# Designing a minibinder against FliS

The target was the flagellar protein FliS from Oceanospirillales.

Target sequence: MNSLNQARNRYRHQQYLMASESDQQVERLVLLLKGLDEILCCCEGAVEAGDLARKGELVGQGMDIFITLKQGLVSESSEGASVQPVLAMSSRLNKLYDHCLFLLSRTTLGNDLEALAAVRSVVQQLIEAWSESMVASS

Starting binder sequence: MSELEKIAEEMLEAYESSPEFQKEFEEARNSPSSEDSPAKISRLILVFAIFNPKFIRLLASLEESL

In silico complex, binder last:
């Protein structure tokens, strides 16, 4: 076991965590995710009420957000820093977003509240992970 | 250590050794809120992933359930 490398890596991660905790951009990220969860919550209500027109509108809004989230990723070199690990991480996030889109498509075609709840669980866990990064110092 | 954790460590090392990546990171951090969009927020998730190990572990856990 390489103790010096592990200690150095933990120190660097701690430094970067402290910098990101004061970053207003993380707050904006959390606000978007909370807005998405509200859309999905309203969609659950529309399904329960049998309001198919409202369900369709809300699923469409949720799908539009995930589609746009995919557009922010990169699959090939883009202007700037296109390094292999960035492309690898982008591919993994794209797969997660595609899974959420698949679940929303099941909600569109039927009243699949379990699929909708699965999307909400993903979004809520993302909110929690990023919100907790903001709380540690302030 | 998961594949995602290894990718995140490689991203951190690339960030420290690449002025181009550092510039992209700082441009993302400094962009005004009037330009916020879901696409830009997705870019911020990607750029900031190296600074949030809890997010990386969450993503690895979610992939196991896919």
């Amino acid at each position: 076991m390489n103790s010096l490398n592990q200690a150095r890596n933990r120190y660097r991660h701690q430094q970067y965590l402290m910098a990101s905790e004061s970053d207003q951009q993380v707050e904006r990220l959390v606000l978007l995710l909370k807005g998405l969860d509200e859309i999905l919550c309203c969609c659950e209500g529309a399904v329960e009420a049998g309001d198919l027109a409202r369900k369709g509108e809300l699923v469409g809004q949720g799908m539009d957000i995930f589609i746009t989230l995919k557009q922010g990723l990169v699959s090939e070199s883009s202007e700037g820093a296109s390094v292999q690990p960035v492309l690898a991480m982008s591919s993994r996030l794209n797969k997660l977003y595609d899974h959420c889109l698949f679940l929303l498509s099941r909600t569109t075609l039927g009243n699949d509240l379990e699929a909708l709840a699965a999307v909400r669980s993903v979004v809520q866990q993302l909110i929690e992970a990023w919100s907790e990064s903001m709380v540690a110092s302030s | 250590m998961s594949e995602l954790e290894k990718i995140a460590e490689e991203m951190l090392e690339a960030y420290e050794s690449s002025p181009e990546f550092q510039k992209e990171f700082e441009e993302a951090r400094n962009s005004p809120s009037s330009e916020d969009s879901p696409a830009k927020i997705s870019r911020l998730i990607l750029v900031f992933a190296i600074f949030n190990p809890k997010f990386i572990r969450l993503l690895a856990s979610l992939e196991e359930s896919l």

None of these binders was made or assayed, so every structure and outcome is a prediction.

## Nonpolar contacts and the loop beside target Arg28

The first trial swapped Phe55 to Gln in the binder's helix 4, and our model estimated that this greatly diminished binding. The phenyl ring had rested against the target's Leu93, Leu126 and Trp130, whereas the variant could not be placed reliably. A polar amide was presumably a poor substitute among such hydrophobic neighbours.

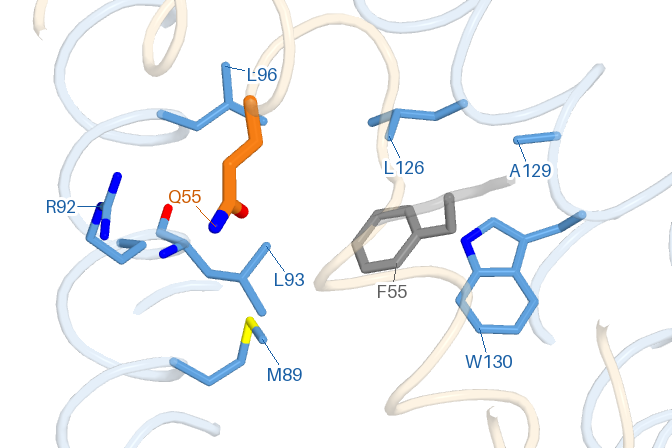
Phe55 to Gln, overlaid on the earlier pose near target Leu93, Leu126 and Trp130, with the old side chain gray, the new one orange and target residues blue. Here and below, any dashes link polar atoms that lie close in one sampled model; the discussion ignores those that don't recur across predictions.

The Ile45 to Val variant, altered in helix 3, was modelled as a weaker binder. Isoleucine had touched the target's Leu29, Leu93 and Trp130; valine, one carbon shorter, gave up Leu93 and picked up Gln25 and Val26. The binder shifted, and its Glu3 and Leu4 parted from target Arg92. The extra carbon may have helped to seat the whole binder.

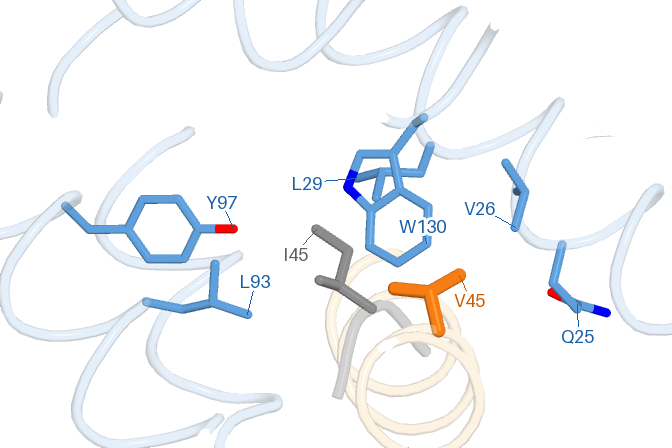
Ile45 to Val, with target Gln25, Val26, Leu29, Leu93 and Trp130.

Next came Phe21 to Tyr in helix 2, and relative to the starting design, predicted binding deteriorated sharply. Phenylalanine had lain against target Val86, but with tyrosine no dependable complex emerged. The added hydroxyl may have lacked room or a polar partner.

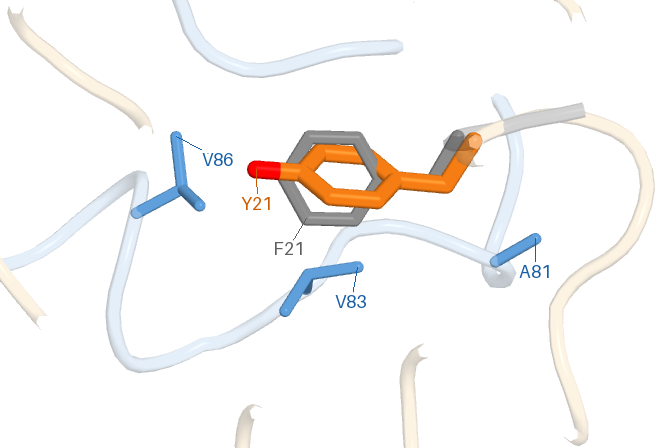
Phe21 to Tyr, with target Ala81, Val83 and Val86.

With the swap of Asp36 to Asn, in the loop before helix 3, recognition of the target was expected to become much poorer. Aspartate had leaned on target Arg28 and formed a salt bridge with it; the variant's position was uncertain. Asparagine has nearly the same shape but is neutral, which suggested that the charge mattered.

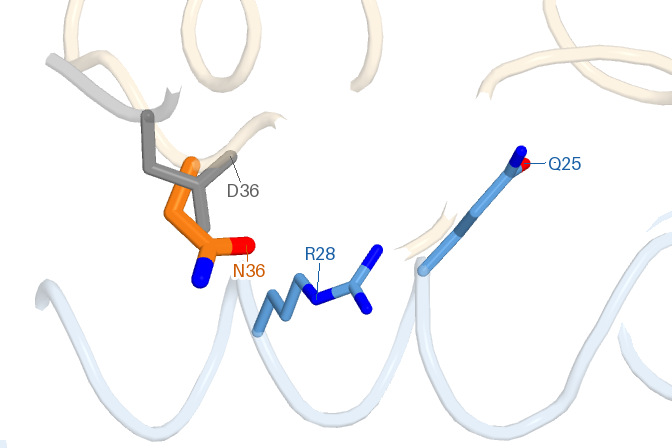
Asp36 to Asn, with target Gln25 and Arg28.

The Leu44 to Glu variant, changed in helix 3, showed far poorer computed binding. Leucine had packed against target Gln25, and glutamate yielded no trustworthy pose. Even beside a polar residue, this site seemed to prefer a nonpolar side chain, perhaps because burying a polar group is costly.

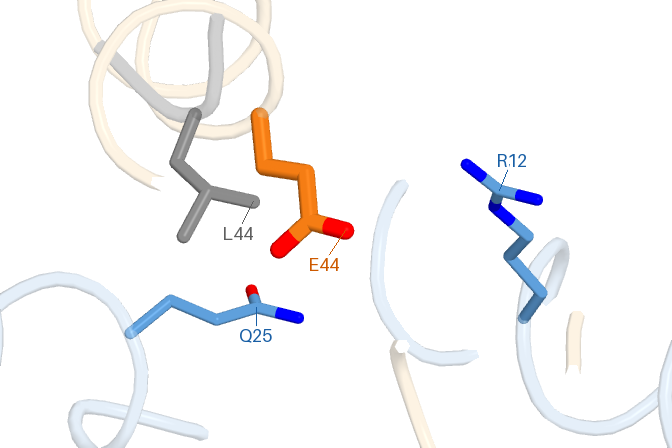
Leu44 to Glu, with target Arg12 and Gln25.

## The binder's C-terminus and helix 3

When the C-terminal residue was swapped from Leu66 to Met, the model indicated that binding would probably be improved. Leucine had touched only target His99, while methionine reached Leu96 too, plausibly because its unbranched chain is longer and more flexible. Elsewhere, binder Arg29 met target Ser22, and binder Leu46 met target Val74. This variant became the best design so far.

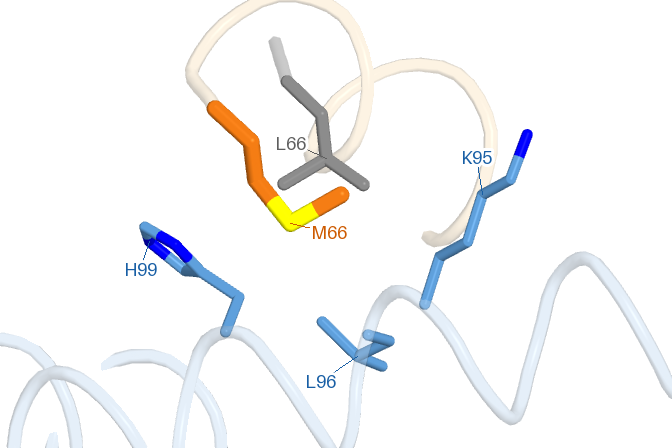
Leu66 to Met, with target Lys95, Leu96 and His99.

The following trial added Ile45 to Gln, which our model estimated to weaken binding severely. In the best design so far, this helix 3 isoleucine lay against target Leu29; the variant found no convincing placement. An amide probably suited that oily surface poorly.

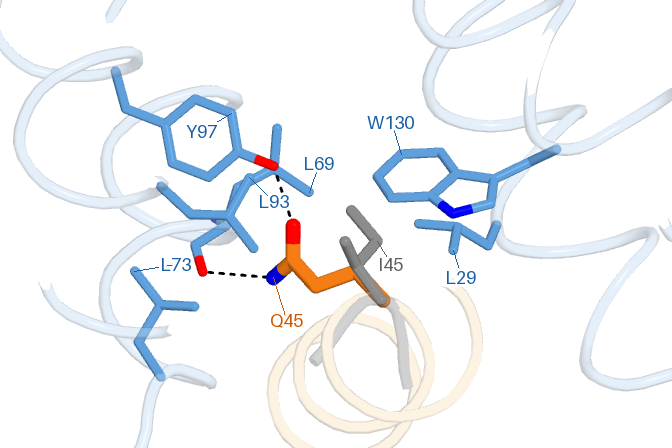
Ile45 to Gln, with target Leu29, Leu93 and Trp130.

The Ser42 to Ala variant, also altered in helix 3, appeared in the model to be a stronger binder. Serine had touched the target's Leu69 and Gly72 and hydrogen-bonded to the Leu69 backbone. Alanine lost that bond but fitted against Thr68 and Leu69, while the neighbouring binder Arg43 gained contact with target Gly72. A small, nonpolar, helix-favoring residue may have been worth more here than the hydrogen bond. Ala42 was carried forward alongside Met66.

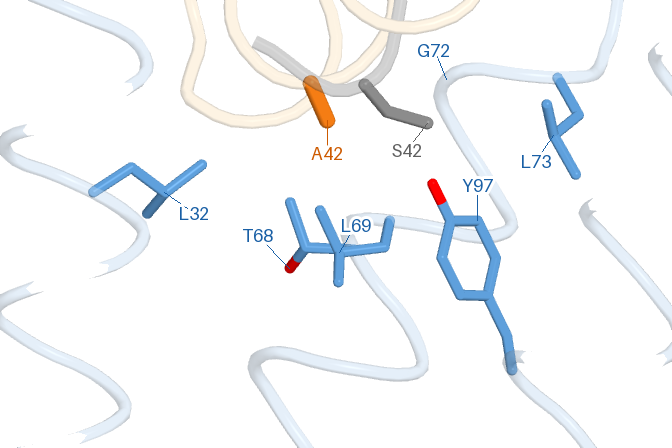
Ser42 to Ala, with target Thr68, Leu69 and Gly72.

Ile45 to Gln was then tried with Ala42 present, and relative to the best design so far, predicted binding fell steeply. This time there was a pose to inspect. Glutamine kept target Leu29 but traded Leu93 and Trp130 for Leu69, Leu73 and Tyr97, hydrogen-bonding to Tyr97 and the Leu69 backbone. Binder Arg43 also lost its hydrogen bond to the backbone of target Gly72. The new polar bonds apparently could not repay the loss of isoleucine's hydrophobic fit.

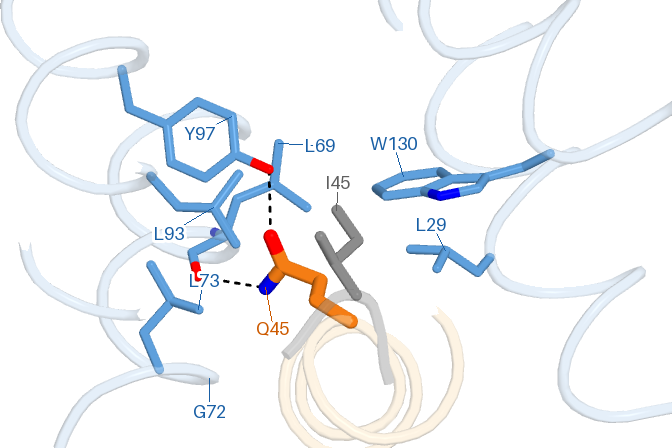
Ile45 to Gln, with target Leu29, Leu69, Leu73, Leu93, Tyr97 and Trp130.

## Charged partners of target Arg92 and Glu132

On swapping Glu3 to Tyr in helix 1, recognition of the target was forecast to deteriorate greatly. Glutamate had formed a salt bridge with target Arg92, which the neutral tyrosine only grazed. The binder's Ile45, Ile56 and Leu59 also lost contact with the target's Leu93, Met89 and Leu96, respectively, so the ion pair may have steadied distant packing.

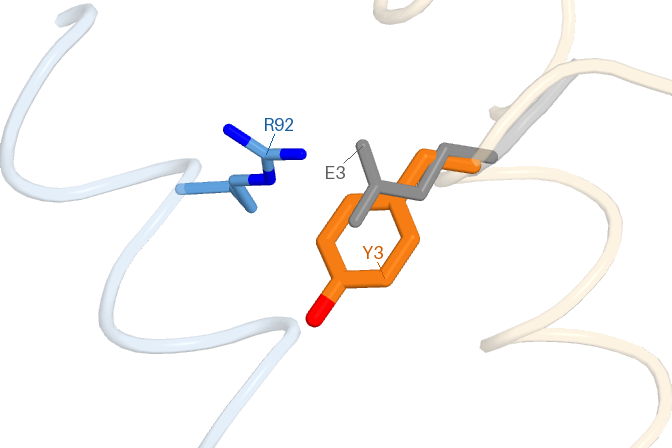
Glu3 to Tyr, with target Arg92.

The Glu63 to Lys variant, changed in helix 4, showed much poorer predicted binding. Glu63 had been another salt-bridge partner of target Arg92, and without it the model could not settle on a complex. Lysine would replace that attraction with repulsion between like charges.

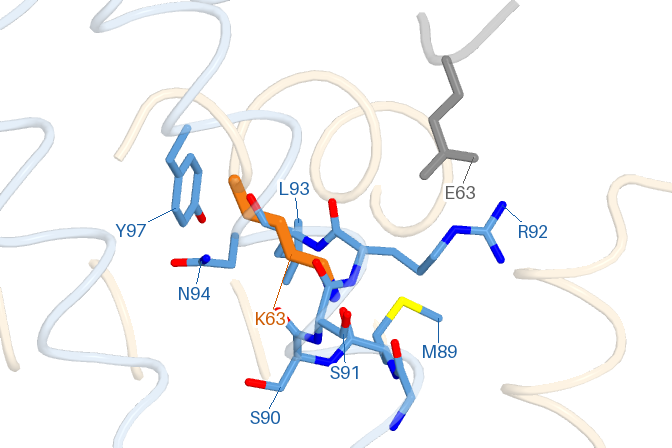
Glu63 to Lys, overlaid on the earlier pose near target Met89, Arg92 and Leu93.

If the swap was instead Glu63 to Tyr, binding was likely, by the model's estimate, to be badly compromised. Again the bridge to target Arg92 gave way to an uncertain pose. Since tyrosine is uncharged, repulsion could not explain both results; the missing negative charge was the likelier common cause.

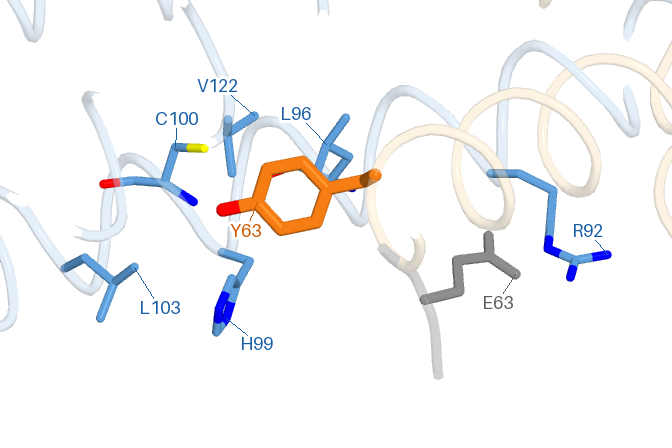
Glu63 to Tyr, overlaid on the earlier pose near target Arg92, Leu96 and His99.

For Lys54 to His, at the start of helix 4, our model estimated a large drop in binding. Lysine had lain along target Ala129 and paired with Glu132. Histidine, shorter and mostly neutral, merely brushed Glu132, and the binder's distant Glu3 and Leu4 came away from target Arg92. The site probably needed both reach and positive charge.

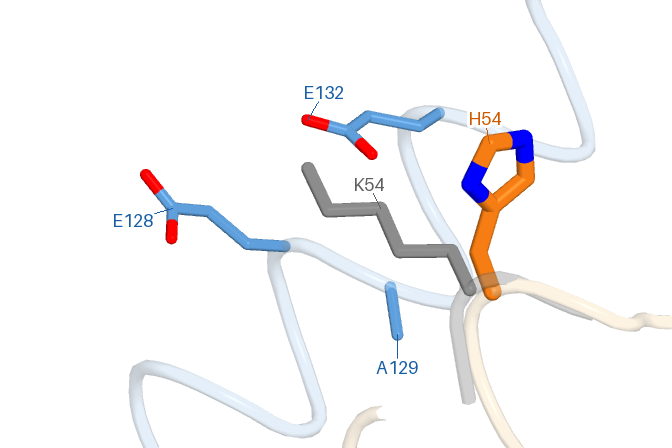
Lys54 to His, with target Glu128, Ala129 and Glu132.

## Along the binder's four helices

The Glu20 to Tyr variant, altered in helix 2, seemed a weaker binder when modelled with the target. Glutamate had only skimmed target Gly80, and tyrosine made no consistent contact, although binder Leu46 regained target Val74. These contacts did not explain the decline.

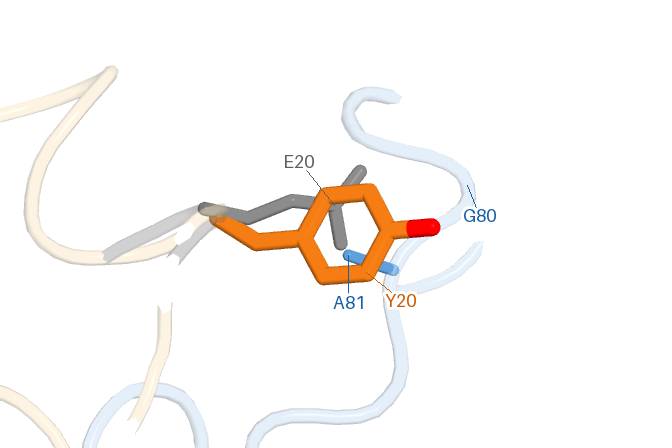
Glu20 to Tyr, with target Gly80 and Ala81.

Another trial swapped Phe55 to Ala, and against the best design so far, computed binding deteriorated greatly. Alanine kept target Trp130 and touched Ala129, but lost the ring's contacts with Leu93 and Leu126; binder Ile56 also left target Met89. Taken with the glutamine result, this suggested that the position required both bulk and hydrophobicity.

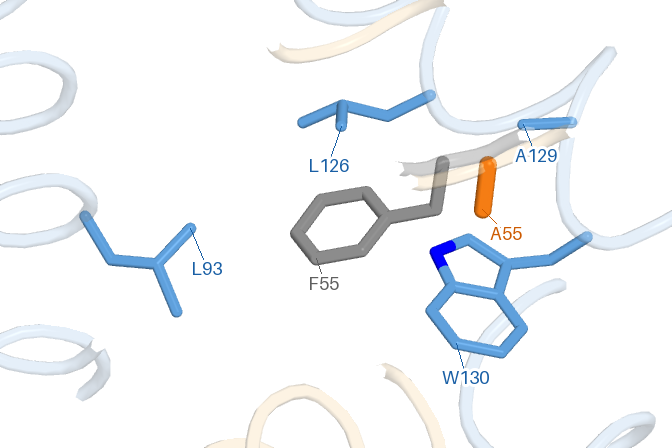
Phe55 to Ala, with target Leu93, Leu126, Ala129 and Trp130.

With Met11 to Trp in helix 1, recognition of the target was expected to suffer heavily. Methionine had nestled against the target's Pro85, Val86 and Met89, while the variant had no reliable pose. The broad, rigid indole may not have fitted where a flexible chain did.

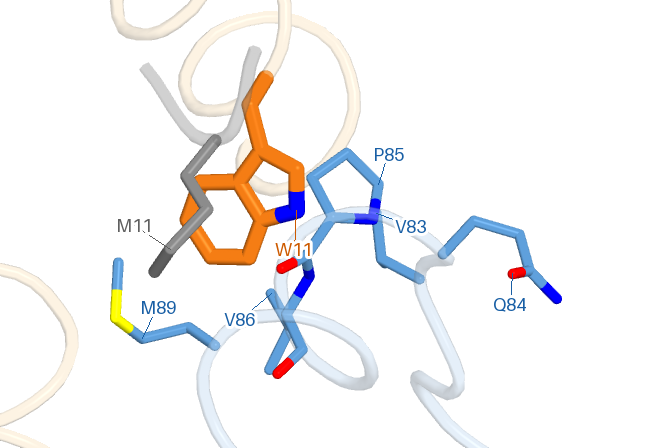
Met11 to Trp, overlaid on the earlier pose near target Pro85, Val86 and Met89.

The Glu16 to Ala variant, also changed in helix 1, showed far poorer modelled binding. In the best design so far, Glu16 formed a salt bridge with target Arg12, and the variant could not be positioned with confidence. Alanine offers neither charge nor reach, so a useful tether had probably been removed.

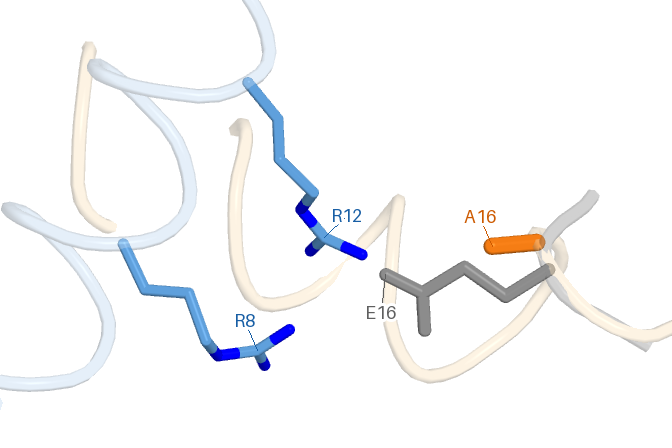
Glu16 to Ala, overlaid on the earlier pose near target Arg8 and Arg12.

If helix 3 carried the swap Leu44 to His, the prediction was that binding would be severely compromised. By now leucine touched target Leu29 as well as Gln25; histidine left the pose undetermined. As with glutamate, a polar group seemed ill suited to this contact.

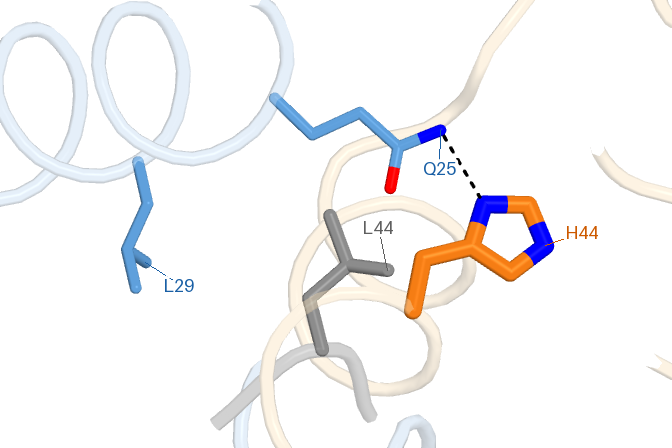
Leu44 to His, with target Gln25 and Leu29.

For Leu58 to Phe in helix 4, our model estimated diminished binding. Leucine had touched the target's Gln125 and Leu126, but phenylalanine retained only Gln125. The larger, flat ring perhaps could not settle against Leu126, despite being hydrophobic.

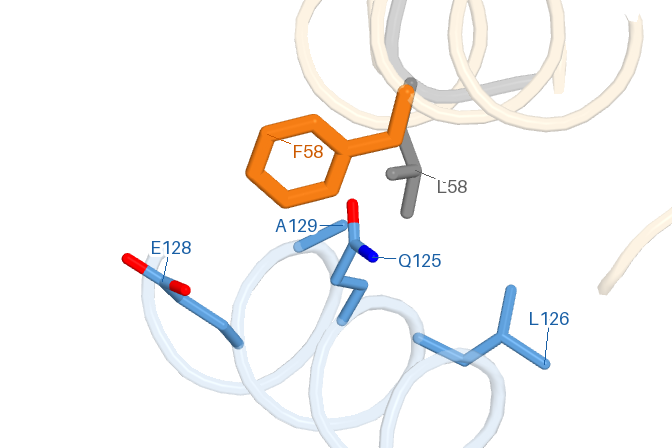
Leu58 to Phe, with target Gln125 and Leu126.

## What FliS wants from a binder

The best design overall carried Leu66 to Met and Ser42 to Ala. It was predicted to bind far better than the starting design, with a confidently modelled interface.

Final binder sequence: MSELEKIAEEMLEAYESSPEFQKEFEEARNSPSSEDSPAKIARLILVFAIFNPKFIRLLASLEESM

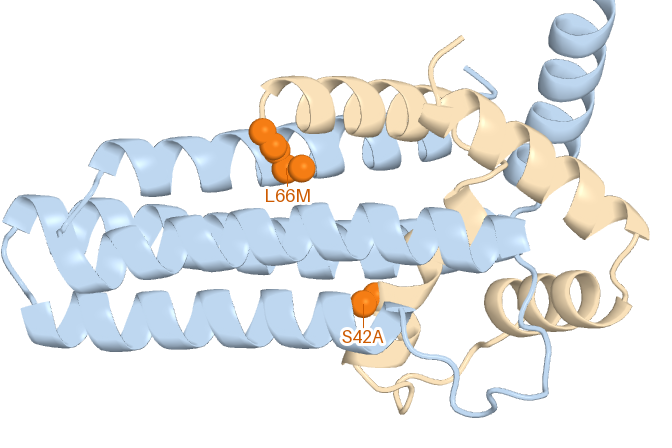
The whole final complex, with the target pale blue, the binder pale orange and the changed side chains, Ala42 and Met66, as orange spheres.

The predictions favor a closely fitted hydrophobic core. Binder Ile45 and Phe55 covered the target patch formed by Leu29, Leu93, Leu126 and Trp130, with Leu44 and Leu58 on their flanks, while binder Met11 and Phe21 met the surface around target Val86. Binder Leu46 and Phe48 also packed against the target but were never varied. The models preferred a small nonpolar side chain at binder position 42, facing target Thr68 and Leu69, and a flexible nonpolar one at position 66, reaching target Leu96 and His99.

Around this core, the predictions favor complementary charges: binder Glu3 and Glu63 for target Arg92, binder Glu16 for target Arg12, and binder Lys54 for target Glu132. Binder Asp36 also mattered in the starting design, although its bridge to target Arg28 was not among the final contacts.

They argue against removing or reversing those charges, shrinking binder positions 45 and 55, or putting polar groups at 21, 44, 45 and 55, even where new hydrogen bonds can form. Introducing aromatic bulk at binder positions 11, 20 and 58 was likewise predicted to weaken binding.